The target is a reductase from Lactobacillaceae, possibly just one domain of it.

Target sequence: MLFKYKDDYQKIVYDLLSLVPNMDKMDRITDEIDWYQDDDSRNFYLWKDQNDNWSGLLGVEDKEQNLLIRRLILVPEMFTLPNCFKMLDELEKIDLGKKIVGSLETAKVCEEWEQAQNE

Starting nanobody, numbered sequentially along the chain: QVQLVQSGGGLVQAGGSLRLSCAASVRIDSFLSMGWYRQAPGKQRELVADITALGRTNYADSGKGRFTISRDNAKNTVYLQMNRLKPEDTAVYYCHAEPILPSEPDAWGQGTQVTVSS

Backbone model:
Amino acid sequence: MLFKYKDDYQKIVYDLLSLVPNMDKMDRITDEIDWYQDDDSRNFYLWKDQNDNWSGLLGVEDKEQNLLIRRLILVPEMFTLPNCFKMLDELEKIDLGKKIVGSLETAKVCEEWEQAQNE
Amino acid sequence: QVQLVQSGGGLVQAGGSLRLSCAASVRIDSFLSMGWYRQAPGKQRELVADITALGRTNYADSGKGRFTISRDNAKNTVYLQMNRLKPEDTAVYYCHAEPILPSEPDAWGQGTQVTVSS
């Protein structure tokens, strides 16, 4: 289940961003959180798994025609393609009418997600 | 750390068949795709076949119609069935797994020799 970022979630977002390779430096994580907060078009969404644990994070930029997926993070034990798809399915329900597109990092997972929907 | 353990391979006469197996230490739906590459002496490593997490298959022209790739999620294993083998199929075959995100490293098996005698 996706939850839109609120300041109460900052610690959780910090911990999830620390899972990204070479992101474990405090300045880099804080800079990214600030960058999302500086513009209303950029939002974090936190994901709870079926055991009610905070297990995932989406970083999303709202563009005129598209939702750009800048970050897709899952904890190692939950990092499977079906769980990536659950996160994207839930994002699509929140913002009907905009196409989800991938960044350089997330393009392939977003393309696989689109193909799964056409079946 | 992902481990891919290969089995199968060996020496076979032309026209024969072999089945290669590749067992992963994690769920294979943790990858975008899995497949095989091969490398003959003095040649570049080349794609033989791959299969995506959704089951879509892709075959190199050299094996199209003779080779079949499949996956078994319950066993965390991918198979390459090679039929009507030719001497030019002689190579070391490497299992490969493509990560969901490009920031993660690709996984490779240890390699297995396939030798097709005339």

All structures and outcomes here are a model's predictions, and none has been measured in the laboratory.

## Candidate 1: Pro102 and Ser103

In the binder's CDR3, Pro102 rests against the target's Glu105 and Ser103 hydrogen-bonds to it. What does P102Y + S103G do?

Prediction: Binding is much weaker than for the starting design, our baseline, and the model finds no reliable pose. Glycine lacks serine's hydroxyl and tyrosine may crowd the loop; either could be responsible.

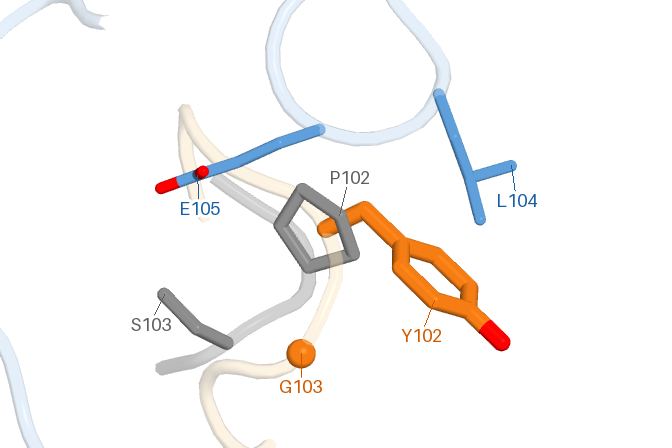
P102Y + S103G beside Leu104 and Glu105, with old side chains gray, new ones orange and target residues blue. Throughout, dashed lines are the polar contacts of just the one model drawn; a bond that most other predictions lack is treated as absent in the text.

## Candidate 2: Leu32 and Ser103

CDR1's Leu32 lies against the target's Leu81 and Lys108, while Ser103 bonds to Glu105. How does L32A + S103A fare?

Prediction: It scores far below the baseline, with no dependable placement. Alanine offers less nonpolar surface than leucine and cannot supply serine's side-chain hydrogen bond, so both losses may count.

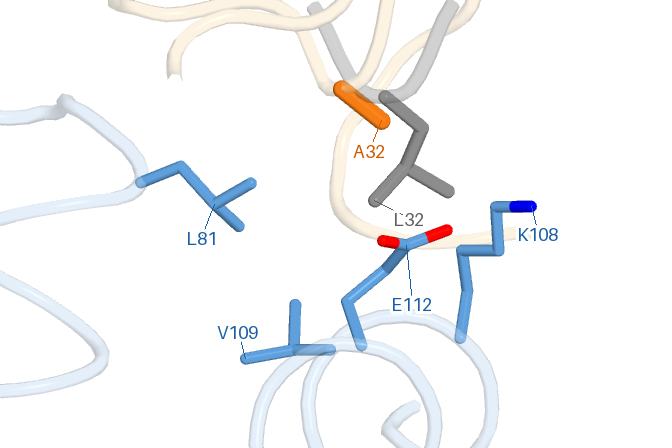
L32A near the target's Leu81, Lys108, Val109 and Glu112.

## Candidate 3: Arg56

Arg56, in CDR2, forms a salt bridge with the target's Glu112 and a hydrogen bond with Gln115. What follows from R56S?

Prediction: The nanobody is far less likely to bind, by the model, and its pose is uncertain. Short, neutral serine presumably cannot replace arginine's reach or charge.

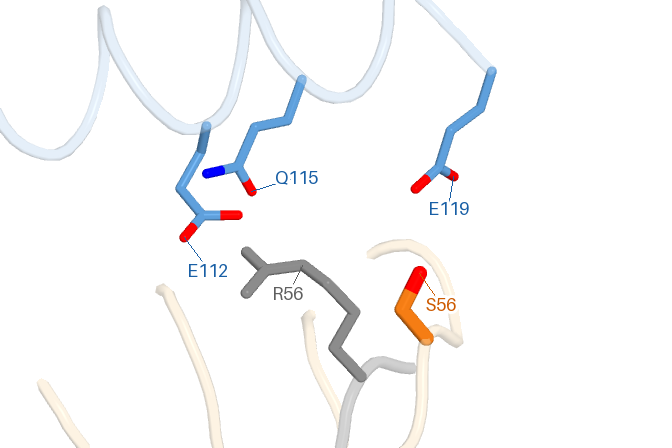
R56S with the target's Glu112, Gln115 and Glu119.

## Candidate 4: Ile100 and Leu101

CDR3's Ile100 nestles among the target's Phe79, Thr80, Leu81, Cys84 and Val109, and Leu101 touches Phe79 and Glu105. What about I100Q + L101R?

Prediction: The modelled interaction gets much weaker, and no convincing complex emerges. Polar groups are costly to bury, which may make this pair a poor match for a largely hydrophobic patch.

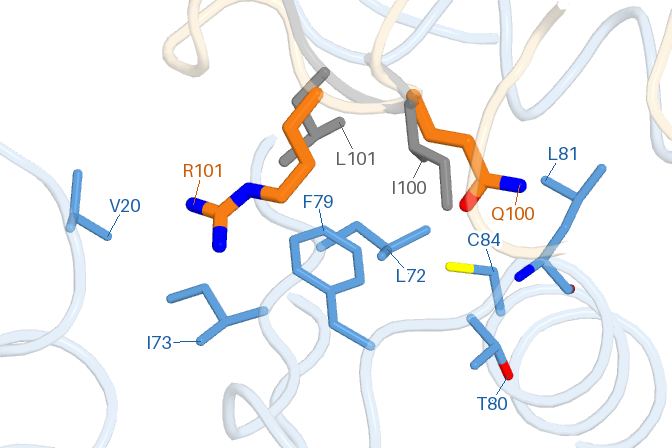
I100Q + L101R overlaid on the baseline pose, near the target's Phe79, Thr80, Leu81 and Cys84.

## Candidate 5: Arg56

R56F puts an aromatic ring where the binder's arginine meets the target's Glu112 and Gln115. How does it compare?

Prediction: Binding is far weaker, with no trustworthy pose. Since small serine and large phenylalanine both lose, arginine's charge and hydrogen bonding probably matter more than its bulk.

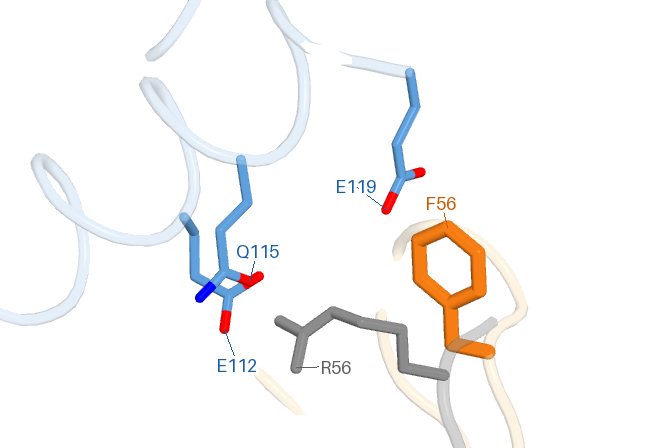
R56F with the target's Glu112, Gln115 and Glu119.

## Candidate 6: Ile100 and Pro102

The binder's Ile100 occupies the patch around the target's Leu81, and Pro102 touches Glu105. What happens with I100Y + P102R?

Prediction: The candidate scores far below the baseline and cannot be placed reliably. Arginine could in principle pair with glutamate, but either enlarged side chain may be too big here.

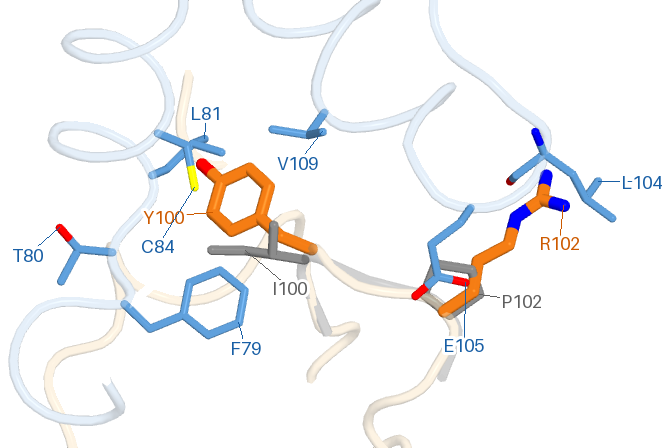
I100Y + P102R overlaid on the baseline pose, near the target's Leu81, Cys84, Glu105 and Val109.

## Candidate 7: Glu104

CDR3's Glu104 only grazes the target's Pro21. Does E104G make a difference?

Prediction: Binding is stronger, and E104G joins the baseline. Gly104 makes no consistent target contact, so contacts do not explain the gain. Extra loop flexibility, or less negative charge near the target's Glu105, might help.

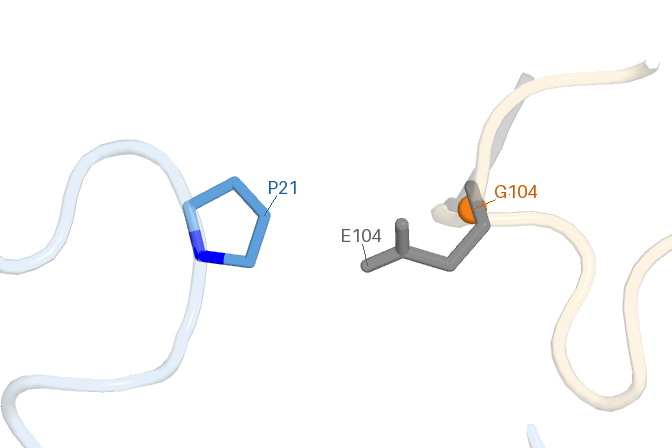
E104G and the target's Pro21.

## Candidate 8: Pro102 and Ser103

The binder's Pro102 packs against the target's Glu105, and Ser103 hydrogen-bonds to it. Where does P102I + S103D land?

Prediction: It scores far below the new baseline. Ile102 keeps the packing and adds a backbone hydrogen bond to Glu105, but Asp103 brings a negative charge close to that glutamate. Repulsion in place of a hydrogen bond is the likely cost.

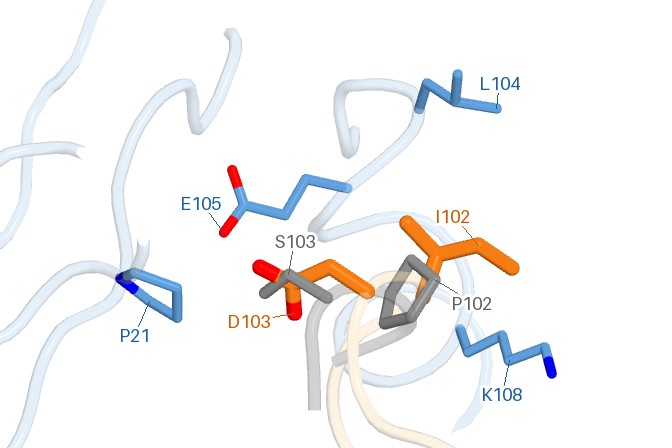
P102I + S103D near the target's Leu104, Glu105 and Lys108.

## Candidate 9: Arg27 and Leu32

In the current baseline, CDR1's Arg27 brushes the target's Thr80, and Leu32 leans on Lys108 and Glu112. What does R27H + L32E bring?

Prediction: Binding becomes much less likely, by the model, and no pose is dependable. Glu32 could attract Lys108, but it sacrifices nonpolar packing and may repel Glu112. The histidine's share is unknown.

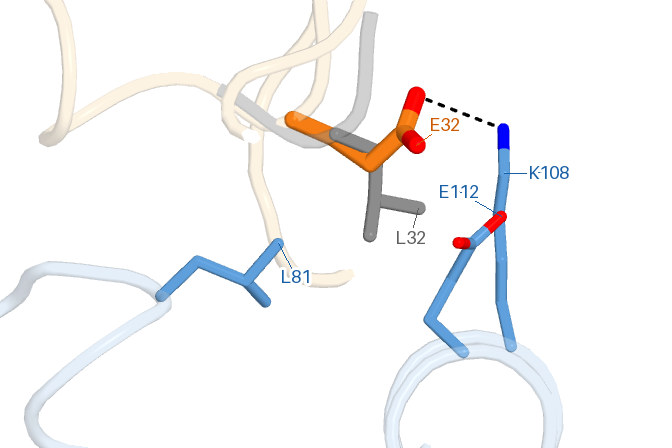
L32E near the target's Leu81, Lys108 and Glu112.

## Candidate 10: Glu98 and Pro102

CDR3's Glu98 has a salt bridge to the target's Lys108, and Pro102 sits against Glu105. What comes of E98S + P102S?

Prediction: The modelled interaction gets stronger, and both mutations carry forward. Ser98 hardly reaches Lys108, so that bridge appears dispensable. Ser102 still packs against Glu105 and hydrogen-bonds to the backbones of the target's Leu104 and Glu105. Unlike proline, serine has a backbone NH to donate, which may help.

CDR2 shifts too: Thr52 meets the target's Glu112, and Leu54 trades Ala116 for Leu81 and Pro82. Neither mutation can take sole credit.

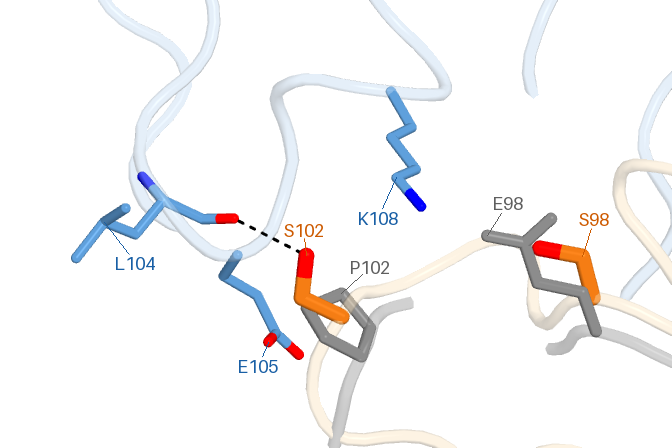
E98S + P102S with the target's Leu104, Glu105 and Lys108.

## Candidate 11: Ala53 and Ser102

CDR2's Ala53 touches the target's Leu81, while Ser102 bonds to the backbones of Leu104 and Glu105. How does A53Y + S102A compare?

Prediction: It scores above the baseline and replaces it. Tyr53 spreads across the target's Leu81, Pro82 and Phe85, a nonpolar surface that plausibly suits a ring. Ala102 loses the bond to Leu104 but keeps the backbone bond to Glu105. The binder's Thr52 and the backbone of Leu54 now hydrogen-bond to Glu112. Tyrosine's wider coverage is an appealing explanation, though it is not tested alone.

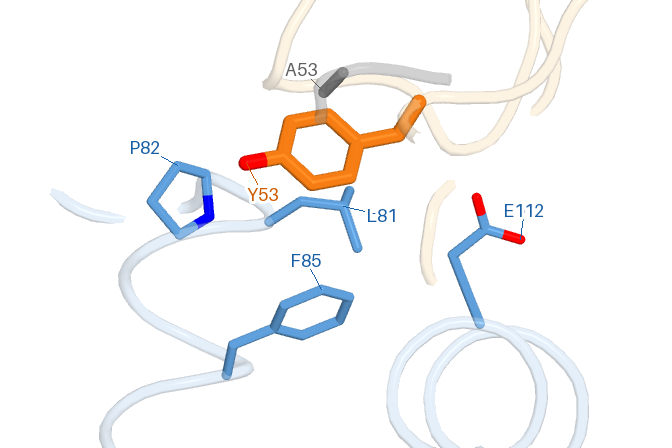
A53Y with the target's Leu81, Pro82, Phe85 and Glu112.

## Candidate 12: Thr52 and Tyr53

The binder's Thr52 hydrogen-bonds to the target's Glu112, and Tyr53 covers Leu81, Pro82 and Phe85. What is the effect of T52I + Y53L?

Prediction: Binding is much weaker, and the model settles on no clear pose. Isoleucine lacks threonine's hydroxyl, and leucine may cover less surface than tyrosine.

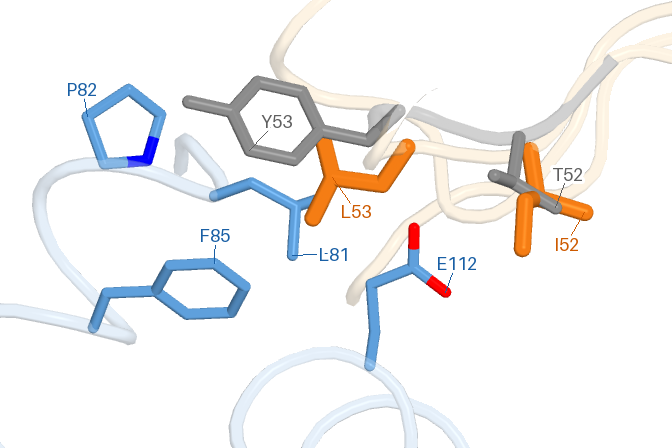
T52I + Y53L overlaid on the baseline pose, near the target's Leu81, Pro82, Phe85 and Glu112.

## Candidate 13: Ile100 and Ser103

The binder's Ile100 contacts the patch including the target's Phe79 and Val109; Ser103 bonds to Glu105 through both backbone and side chain. What about I100F + S103E?

Prediction: This pair is far less likely to bind, by the model, and yields no credible pose. Phenylalanine is hydrophobic but may fit poorly, while Glu103 could repel Glu105, as Asp103 seems to.

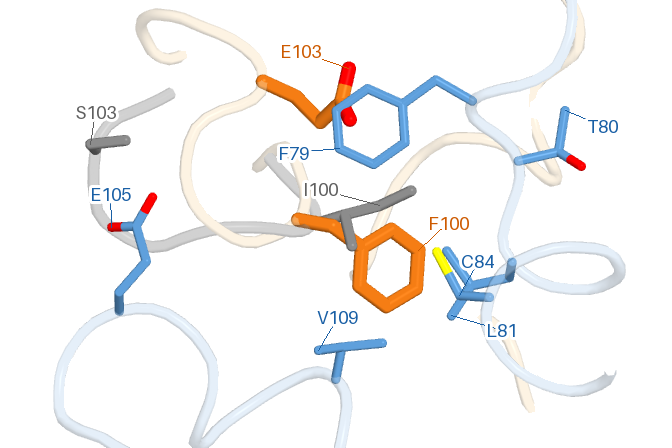
I100F + S103E overlaid on the baseline pose, near the target's Phe79, Leu81, Glu105 and Val109.

## Candidate 14: Tyr53 and Ile100

The binder's Tyr53 and Ile100 pack against neighboring surfaces that share the target's Leu81. How does Y53I + I100R do?

Prediction: It scores far below the baseline, in a different pose. Arg100 forms salt bridges with the target's Asp49 and Glu77 and hydrogen bonds with Trp54 and Ser55, while Ile53 just skims Leu19. These new contacts apparently cannot make up for the original interface.

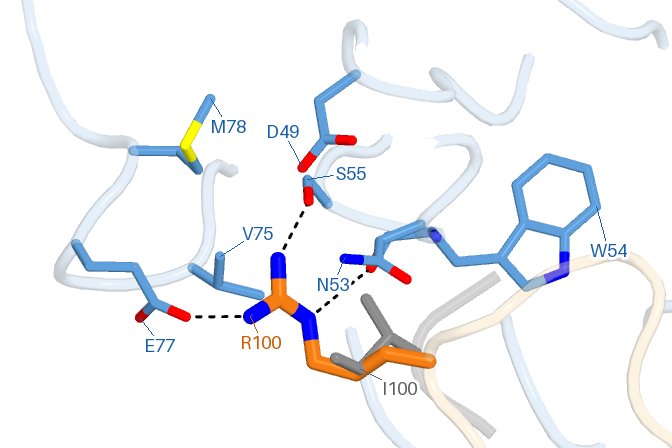
I100R with the target's Asp49, Trp54, Ser55 and Glu77, the baseline binder overlaid on the candidate's pose.

## Candidate 15: Leu54

CDR2's Leu54 lies against the target's Glu112, Gln115 and Ala116, its backbone bonding to Glu112. What does L54E change?

Prediction: The modelled interaction gets weaker. Glu54 retains only the Ala116 contact; Thr52 also loses its bond to Glu112, and Tyr53 its contact with Phe85. A negative charge beside this acidic helix probably displaces the loop.

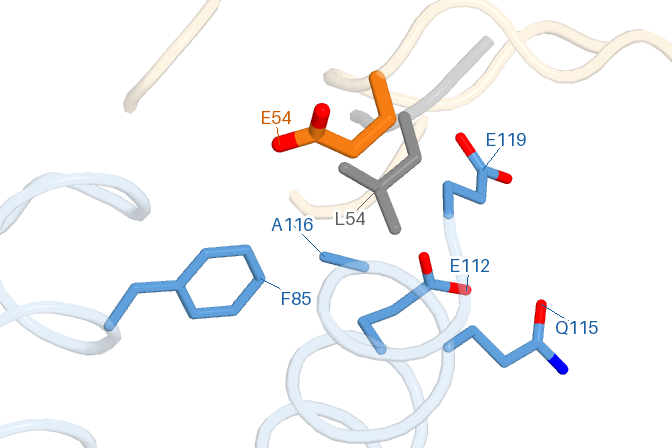
L54E near the target's Glu112, Gln115, Ala116 and Glu119.

## Candidate 16: Leu32 and Ile100

The binder's Leu32 touches the target's Lys108 and Glu112, and Ile100 fills the patch around Leu81. What results from L32Y + I100G?

Prediction: Binding is far weaker, with no reliable pose. Glycine presumably leaves the patch unfilled, and tyrosine may crowd its neighbors.

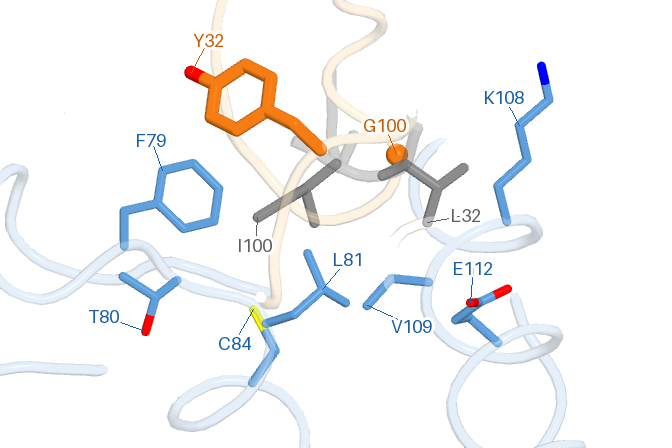
L32Y + I100G overlaid on the baseline pose, near the target's Leu81, Cys84, Lys108 and Glu112.

## What the predictions favor

Candidate 11 is the best overall, carrying A53Y + E98S + P102A + E104G. It scores far above the starting design, with a confidently modelled interface.

Final sequence: QVQLVQSGGGLVQAGGSLRLSCAASVRIDSFLSMGWYRQAPGKQRELVADITYLGRTNYADSGKGRFTISRDNAKNTVYLQMNRLKPEDTAVYYCHASPILASGPDAWGQGTQVTVSS

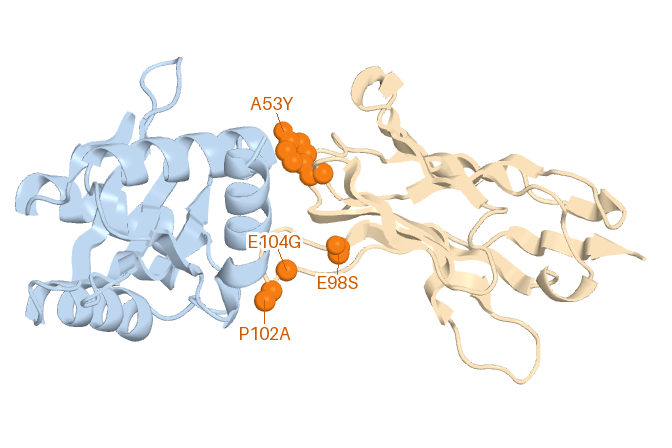
The final complex, with the target pale blue, the binder pale orange and the changed side chains as orange spheres.

The predictions favor nonpolar cover around the target's Leu81: the binder's Ile100 and Leu101 on the Phe79 side, and Tyr53 across Pro82 and Phe85. Asp29 adds a backbone bond to Leu81. Every replacement of Ile100 loses heavily, though always alongside another mutation.

Around the target's Glu112, they favor positive Arg56, the hydroxyl of Thr52, and leucines at binder positions 32 and 54. At the target's Glu105, they favor a small residue with a free backbone NH at 102, followed by Ser103. Glycine suits binder position 104, and 98 needs no salt bridge.

By the model, the things to avoid are removing Arg56, changing Ile100's shape or polarity, and putting acidic side chains at binder positions 32, 54 or 103, beside the target's glutamates.